Worked questions on a nanobody against a bacterial adenine phosphoribosyltransferase

Near the end of the target's chain, on a strand, sits an arginine: long, positively charged and ready to pair with acids. The target is a bacterial adenine phosphoribosyltransferase, and the binder is a nanobody. Residues are numbered sequentially along each chain, not by an antibody scheme.

Target sequence: MTKVMGNVSSNLLQTAQEILLDKIVIIPDFPKVGIRYLDFYRTFDQYAEVRSAVIECFKERYSETKIDAIVGIANGGLSLASAFAYALNVPLHPVRKAGDTVYGAIEASVGMVYAERKLSLATDIIKPNSNVVLVDDTIATGGTFNGAIELLNKLEVNIIEIATVFETVSKQGRNNVAPVPVFSILARDNF

Starting nanobody sequence: QVQLQESGGGLVQAGGSLRLSCAVSGSVSKILEVDWYRQAPGKQRELVASLFIGGKTYYADSVKGRFTITRDNAKNTVYLQMNSLKPEDTAVYYCHALVRRRSPNQPLGEYWGQGTQVTVSS

That arginine is the target's Arg188. In the starting model, the binder's Glu33 and Asp35, both from the first binding loop (CDR1) region, form salt bridges with it. Nearby, the binder's Lys30 and Arg100 pair with the target's Glu18, Leu32 and Ile53 rest on Leu21, Phe52 reaches Leu21, Ile24 and Ile26, and Tyr58 covers Pro28. Glu110, in the third loop (CDR3), lies by Arg188 and Asp189.

Everything here is computed, structures and outcomes alike: a model's judgement of the interface, not a laboratory test, settles each answer. Each design is compared with the template, the best design so far, which at first is the starting nanobody.

Does lysine in place of Glu33 compromise binding relative to the template?

Prediction: Yes, it compromises it severely. In the template, Glu33 in CDR1 forms a salt bridge with the target's Arg188. With lysine, the model no longer settles on a reliable placement. A likely reason is charge: lysine is positive, like Arg188, so attraction gives way to repulsion. The template is unchanged.

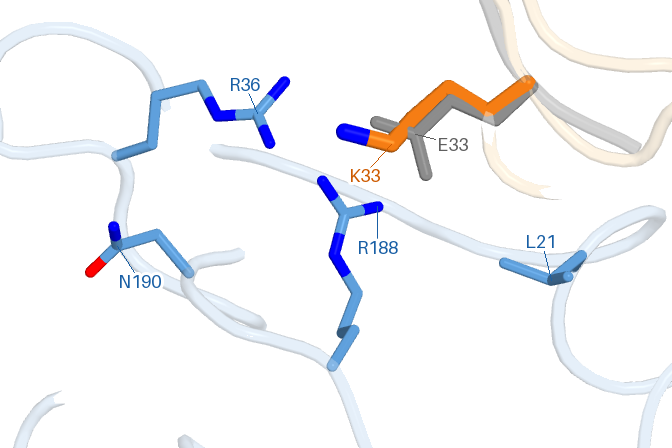
Lysine in place of the binder's Glu33, laid onto the template's pose near the target's Leu21, Arg36, Arg188 and Asn190; the old side chain is gray, the new one orange and the target's residues blue. Only one of the repeated predictions is pictured each time, with dashes for its possible hydrogen bonds; some don't hold up in repeat predictions, and the text doesn't count them.

Can you tell me whether binding to the target gets worse or better with arginine in place of Ile53?

Prediction: Worse, most likely, and by a wide margin. Ile53, in the second loop (CDR2), packs against the target's Leu21 and Asp22. The arginine design has no dependable pose. Arginine could in principle pair with Asp22, but that possibility does not rescue the design; perhaps a charged group is a poor neighbor for Leu21. Ile53 stays.

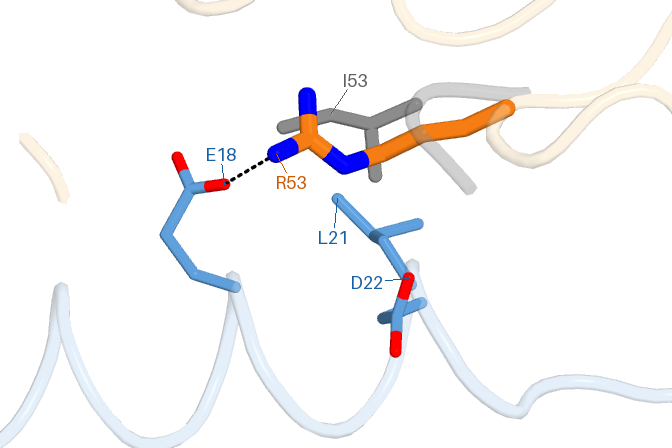
Arginine in place of the binder's Ile53, with the target's Glu18, Leu21 and Asp22.

Rate proline in place of Glu110: helps, hurts, or neutral?

Prediction: Hurts. In CDR3, Glu110 packs against the target's Arg188 and Asp189 and hydrogen-bonds to the backbone of Asp189, although its charge also lies uncomfortably near that aspartate's. Proline makes no lasting contact with the target. Its side chain cannot hydrogen-bond, so the loss of that bond probably outweighs any relief from the like charges. The template keeps Glu110.

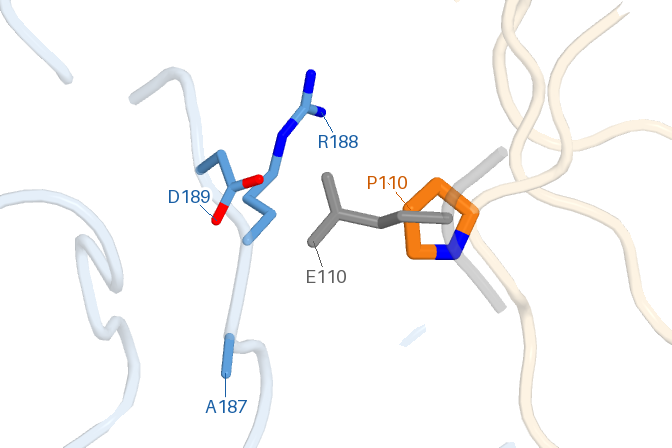
Proline in place of the binder's Glu110, with the target's Ala187, Arg188 and Asp189.

Does asparagine in place of Ile53 compromise binding relative to the template?

Prediction: Yes, heavily. This substitution returns to the CDR2 residue that packs on the target's Leu21 and Asp22, this time with a polar side chain that carries no charge. Again the model finds no trustworthy pose. Since asparagine is uncharged, polarity alone may be enough to spoil the contact with Leu21. The isoleucine remains in the template.

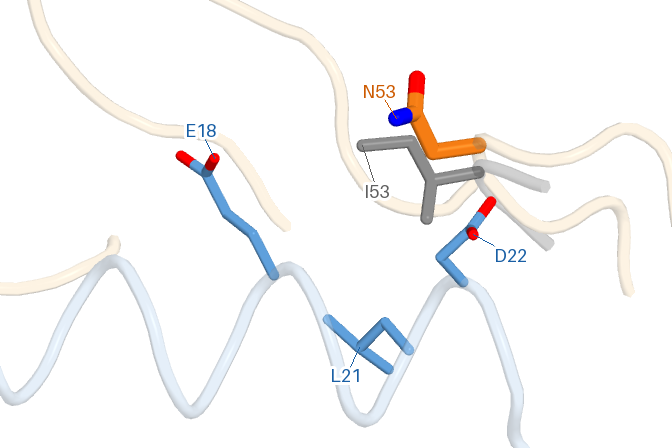
Asparagine in place of the binder's Ile53, with the target's Glu18, Leu21 and Asp22.

Can you tell me whether binding gets worse or better with phenylalanine in place of His96?

Prediction: Better, most likely, and by a large step. His96, at the start of CDR3, only grazes the target's Arg188, whereas phenylalanine packs on Asn190. Around it, Asp35 moves its salt bridge from Arg188 to Arg36, Tyr37 gains a hydrogen bond to Asn190, and Ile53 also packs on Glu18. The larger, less polar ring plausibly fills this spot better. Phe96 enters the template.

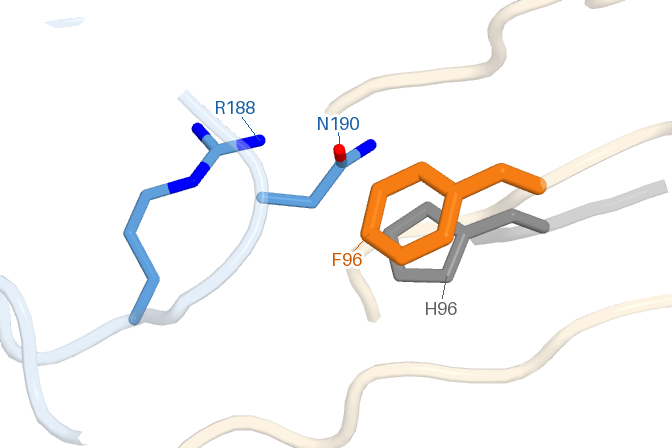
Phenylalanine in place of the binder's His96, with the target's Arg188 and Asn190.

Rate glutamine in place of Phe96: helps, hurts, or neutral?

Prediction: Hurts, badly. Glutamine trades the packing on the target's Asn190 for a hydrogen bond to Arg188. Asp35 and Glu110 now form salt bridges with Arg188, but Tyr37 and Glu110 lose their hydrogen bonds to Asn190, and Ile53 no longer packs on Glu18. The new polar contacts apparently do not repay the lost aromatic packing. Phe96 is kept.

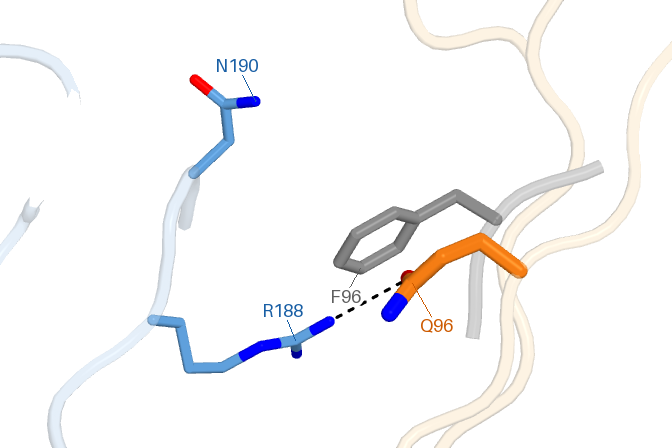
Glutamine in place of the binder's Phe96, with the target's Arg188 and Asn190.

Does leucine in place of Ser50 compromise binding relative to the template?

Prediction: Yes, by a large margin. Ser50, in CDR2, hydrogen-bonds to the target's Arg36. Leucine has no polar group to do so and finds no stable contact of its own. Elsewhere, Lys56 loses its packing on Ile24, Phe96 its packing on Asn190, and Glu110 its hydrogen bond to the backbone of Asn190. The bulkier side chain may disturb its surroundings. Ser50 stays.

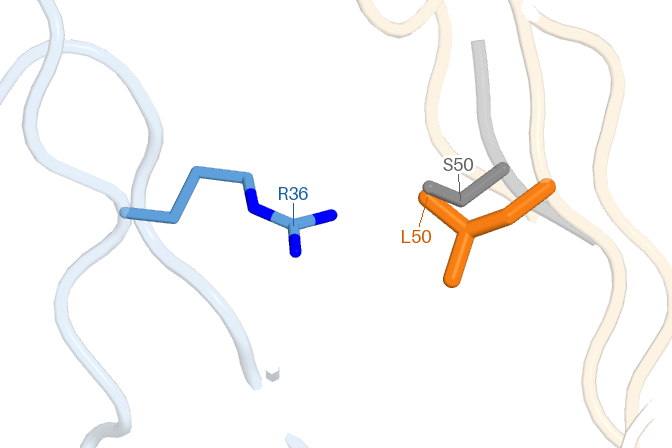
Leucine in place of the binder's Ser50, with the target's Arg36.

Can you tell me whether binding gets worse or better with leucine in place of Arg101?

Prediction: Better, most likely. Neither the old arginine nor the new leucine, in CDR3, holds a steady contact with the target. The one recorded change is at a distance: Phe52 now also packs on the target's Arg36. The contacts do not show how a substitution at position 101 brings that about, so the cause stays open. Leu101 joins Phe96 in the template.

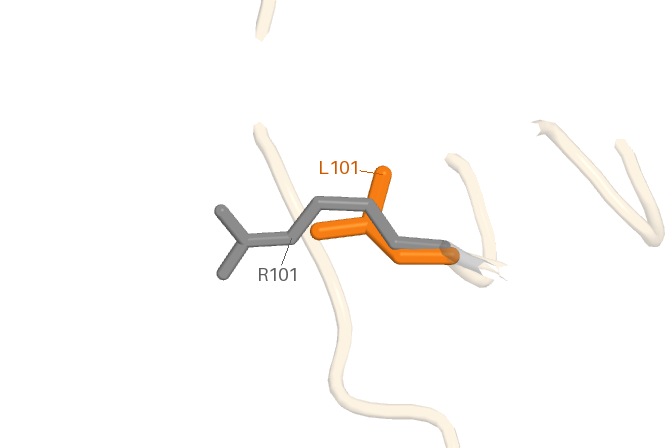
Leucine in place of the binder's Arg101, with no target residue close enough to be drawn.

Rate glutamine in place of Glu33: helps, hurts, or neutral?

Prediction: Hurts, and strongly. In the current template, Glu33 forms salt bridges with both Arg36 and Arg188 of the target. Glutamine, similar in size but uncharged, keeps only a hydrogen bond to Arg188. Asp35 loses its salt bridge with Arg36, Tyr37 its hydrogen bond to Asn190, and Phe52 its packing on Arg36. New contacts by Lys56 and Tyr58 do not compensate. The negative charge seems to matter here, and Glu33 remains.

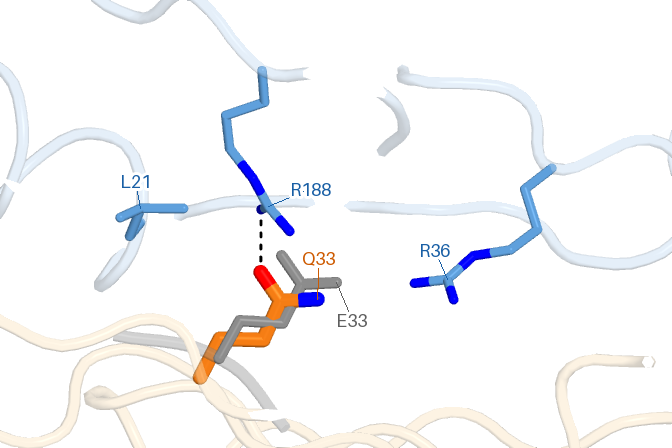
Glutamine in place of the binder's Glu33, with the target's Leu21, Arg36 and Arg188.

Does serine in place of Leu32 compromise binding relative to the template?

Prediction: Yes, greatly. Leu32, in CDR1, packs on the target's Glu18 and Leu21. With serine, no convincing pose emerges. Serine is small and polar, so it probably cannot replace leucine's greasy contact with Leu21. The template holds on to Leu32.

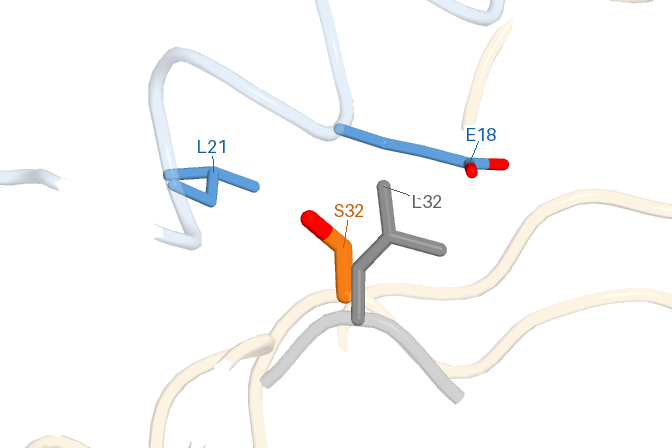
Serine in place of the binder's Leu32, laid onto the template's pose, with the target's Glu18 and Leu21.

Can you tell me whether binding gets worse or better with phenylalanine in place of Leu108?

Prediction: Worse, most likely. Leu108, in CDR3, packs on the target's Gln17 and Leu186. Phenylalanine keeps both contacts and adds Ala187, so the contact list does not explain the decline. The ring's extra bulk may carry a cost that the contacts do not reveal. Leu108 is retained.

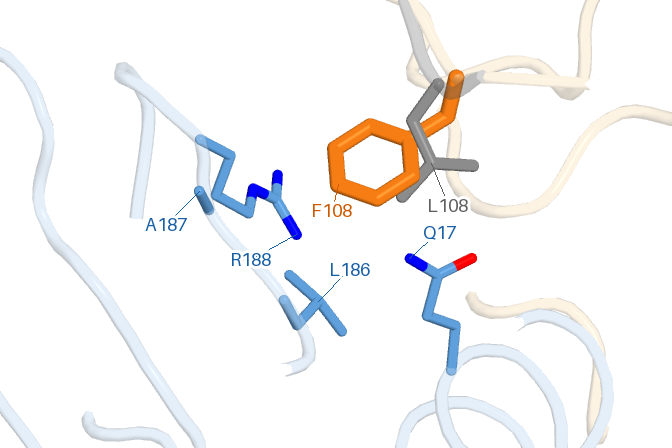
Phenylalanine in place of the binder's Leu108, with the target's Gln17, Leu186, Ala187 and Arg188.

Rate arginine in place of Leu32: helps, hurts, or neutral?

Prediction: Hurts, by a wide margin. Leucine's packing on the target's Glu18 and Leu21 is again at stake, and again the model commits to no pose. Arginine's charge is opposite to that of Glu18, yet this does not save the design. As with serine, the likely loss is the nonpolar contact with Leu21. Leu32 stays in place.

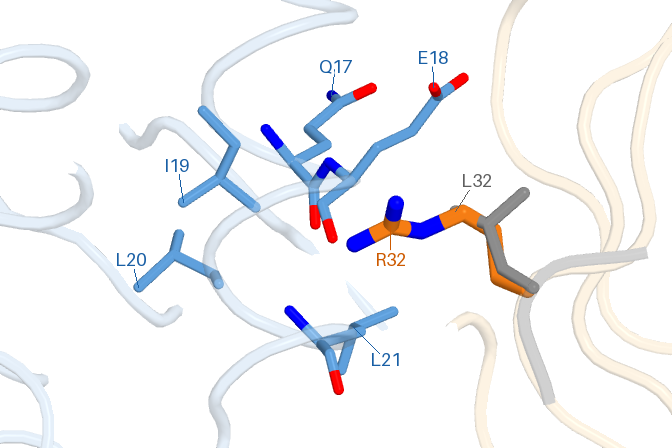
Arginine in place of the binder's Leu32, laid onto the template's pose, with the target's Gln17, Glu18, Ile19, Leu20 and Leu21.

Does phenylalanine in place of Ile53 compromise binding relative to the template?

Prediction: Yes, it compromises it. Ile53 now packs on the target's Glu18, Leu21 and Asp22, while phenylalanine merely brushes Asp22. The replacement is nonpolar too, so greasiness alone is not enough; the larger ring probably fits this spot less well. Ile53 is carried on.

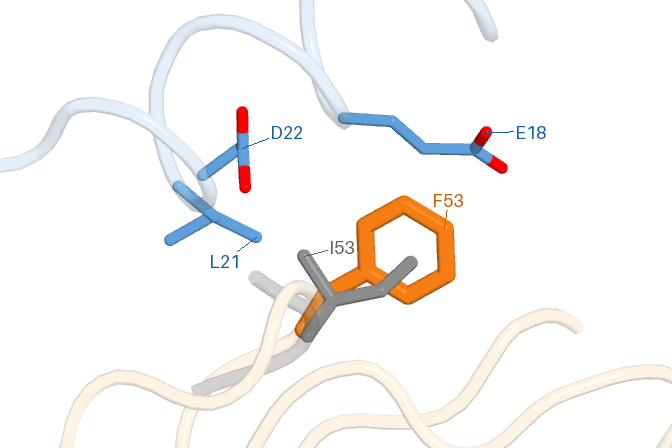
Phenylalanine in place of the binder's Ile53, with the target's Glu18, Leu21 and Asp22.

Can you tell me whether binding gets worse or better with leucine in place of Phe52?

Prediction: Worse, most likely. Phe52, in CDR2, packs on five target residues: Leu21, Ile24, Ile26, Arg36 and Leu38. Leucine touches only the first three, and lightly. Lys56 gains a hydrogen bond to the backbone of Asp22 but loses its packing on Lys23 and Ile24, and Tyr58 comes off Arg36. Leucine is probably too small to cover the patch. Phe52 stays.

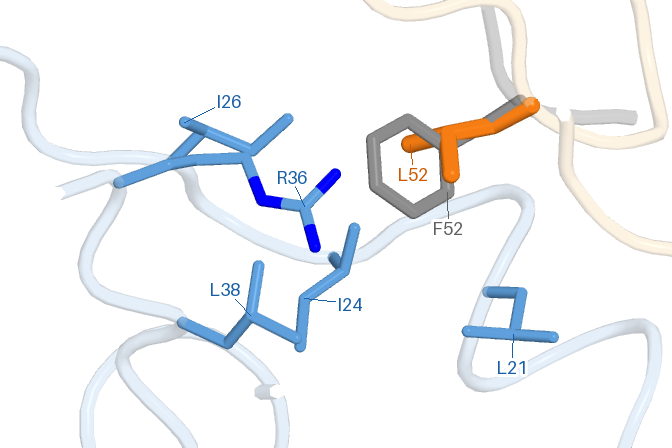
Leucine in place of the binder's Phe52, with the target's Leu21, Ile24, Ile26, Arg36 and Leu38.

Rate arginine in place of Tyr58: helps, hurts, or neutral?

Prediction: Hurts, severely. Tyr58, in CDR2, packs on the target's Ile26, Pro28 and Arg36; arginine keeps only Ile26. Glu33, Leu47 and Ser50 all lose their contacts with Arg36, while Lys56 and Leu98 pick up small gains on Ile24 and Leu21. Placing a positive charge near Arg36 is a plausible cause. The template retains Tyr58.

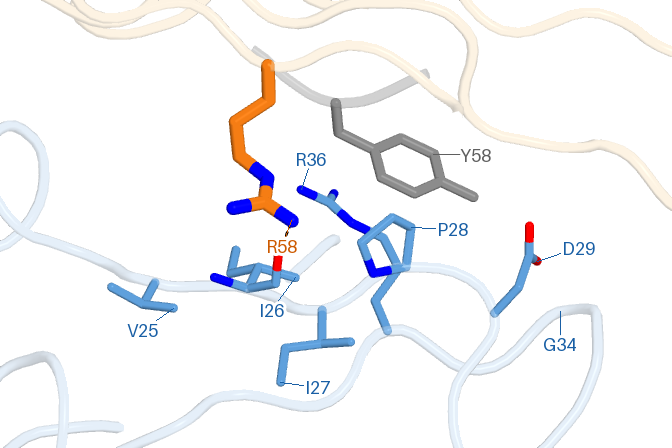
Arginine in place of the binder's Tyr58, with the target's Val25, Ile26, Ile27, Pro28, Asp29, Gly34 and Arg36.

Does isoleucine in place of Phe96 compromise binding relative to the template?

Prediction: Yes, it does. Phe96 packs on the target's Asn190, and isoleucine barely reaches it. Glu110 shifts its packing from Asp189 to Asn190. Isoleucine is nonpolar but lacks the flat aromatic ring, which may be what this position rewards. Phe96 holds its place.

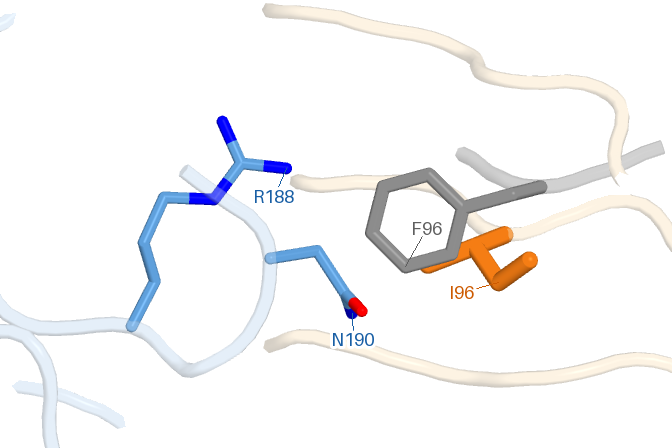
Isoleucine in place of the binder's Phe96, with the target's Arg188 and Asn190.

Can you tell me whether binding gets worse or better with tryptophan in place of Phe52?

Prediction: Worse, most likely, and by a large margin. Tryptophan still packs on the target's Leu21, Ile24 and Ile26 and adds Asn190 and Phe191, but it gives up Arg36 and Leu38. Glu33 and Asp35 lose their salt bridges with Arg36, and Leu47 its packing there. The larger side chain probably crowds out the arrangement around Arg36. The template keeps Phe52.

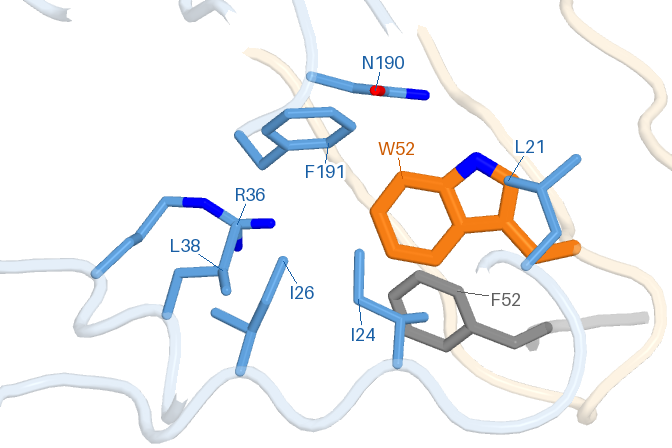
Tryptophan in place of the binder's Phe52, with the target's Leu21, Ile24, Ile26, Arg36, Leu38, Asn190 and Phe191.

The best design overall is therefore the starting nanobody with phenylalanine at position 96 and leucine at position 101. It is predicted to be far better than the start, with a confidently modelled interface.

Final nanobody sequence: QVQLQESGGGLVQAGGSLRLSCAVSGSVSKILEVDWYRQAPGKQRELVASLFIGGKTYYADSVKGRFTITRDNAKNTVYLQMNSLKPEDTAVYYCFALVRLRSPNQPLGEYWGQGTQVTVSS

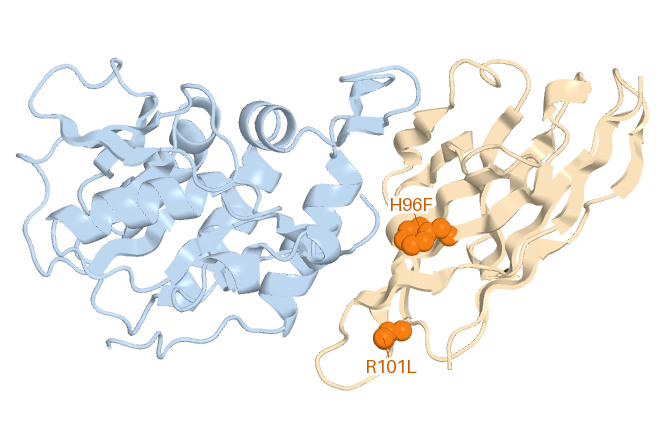
The whole final complex, with the target pale blue, the binder pale orange, and the side chains that differ from the start as orange spheres.

What does this target want from a binder? The predictions favor an acid at position 33, facing the target's Arg36 and Arg188; neither a positive nor a neutral replacement holds up. They favor leucine at 32 and isoleucine at 53 against Leu21 and its neighbors, where polar or charged side chains fail and, at 53, a larger ring also loses. Position 52 suits phenylalanine, with leucine apparently too small and tryptophan too large. Tyrosine at 58 and serine at 50 serve the area around Arg36, where arginine and leucine, respectively, do poorly. At 96, phenylalanine against Asn190 is preferred to histidine, glutamine and isoleucine.

In CDR3, glutamate at 110 is favored over proline, and leucine at 108 over phenylalanine, though the latter preference is unexplained. Leucine at 101 is predicted to help without touching the target, so it is a result to note rather than a rule. Above all, the predictions advise against putting new positive charge beside the two arginines, polar groups against Leu21, or extra bulk where the fit is already close.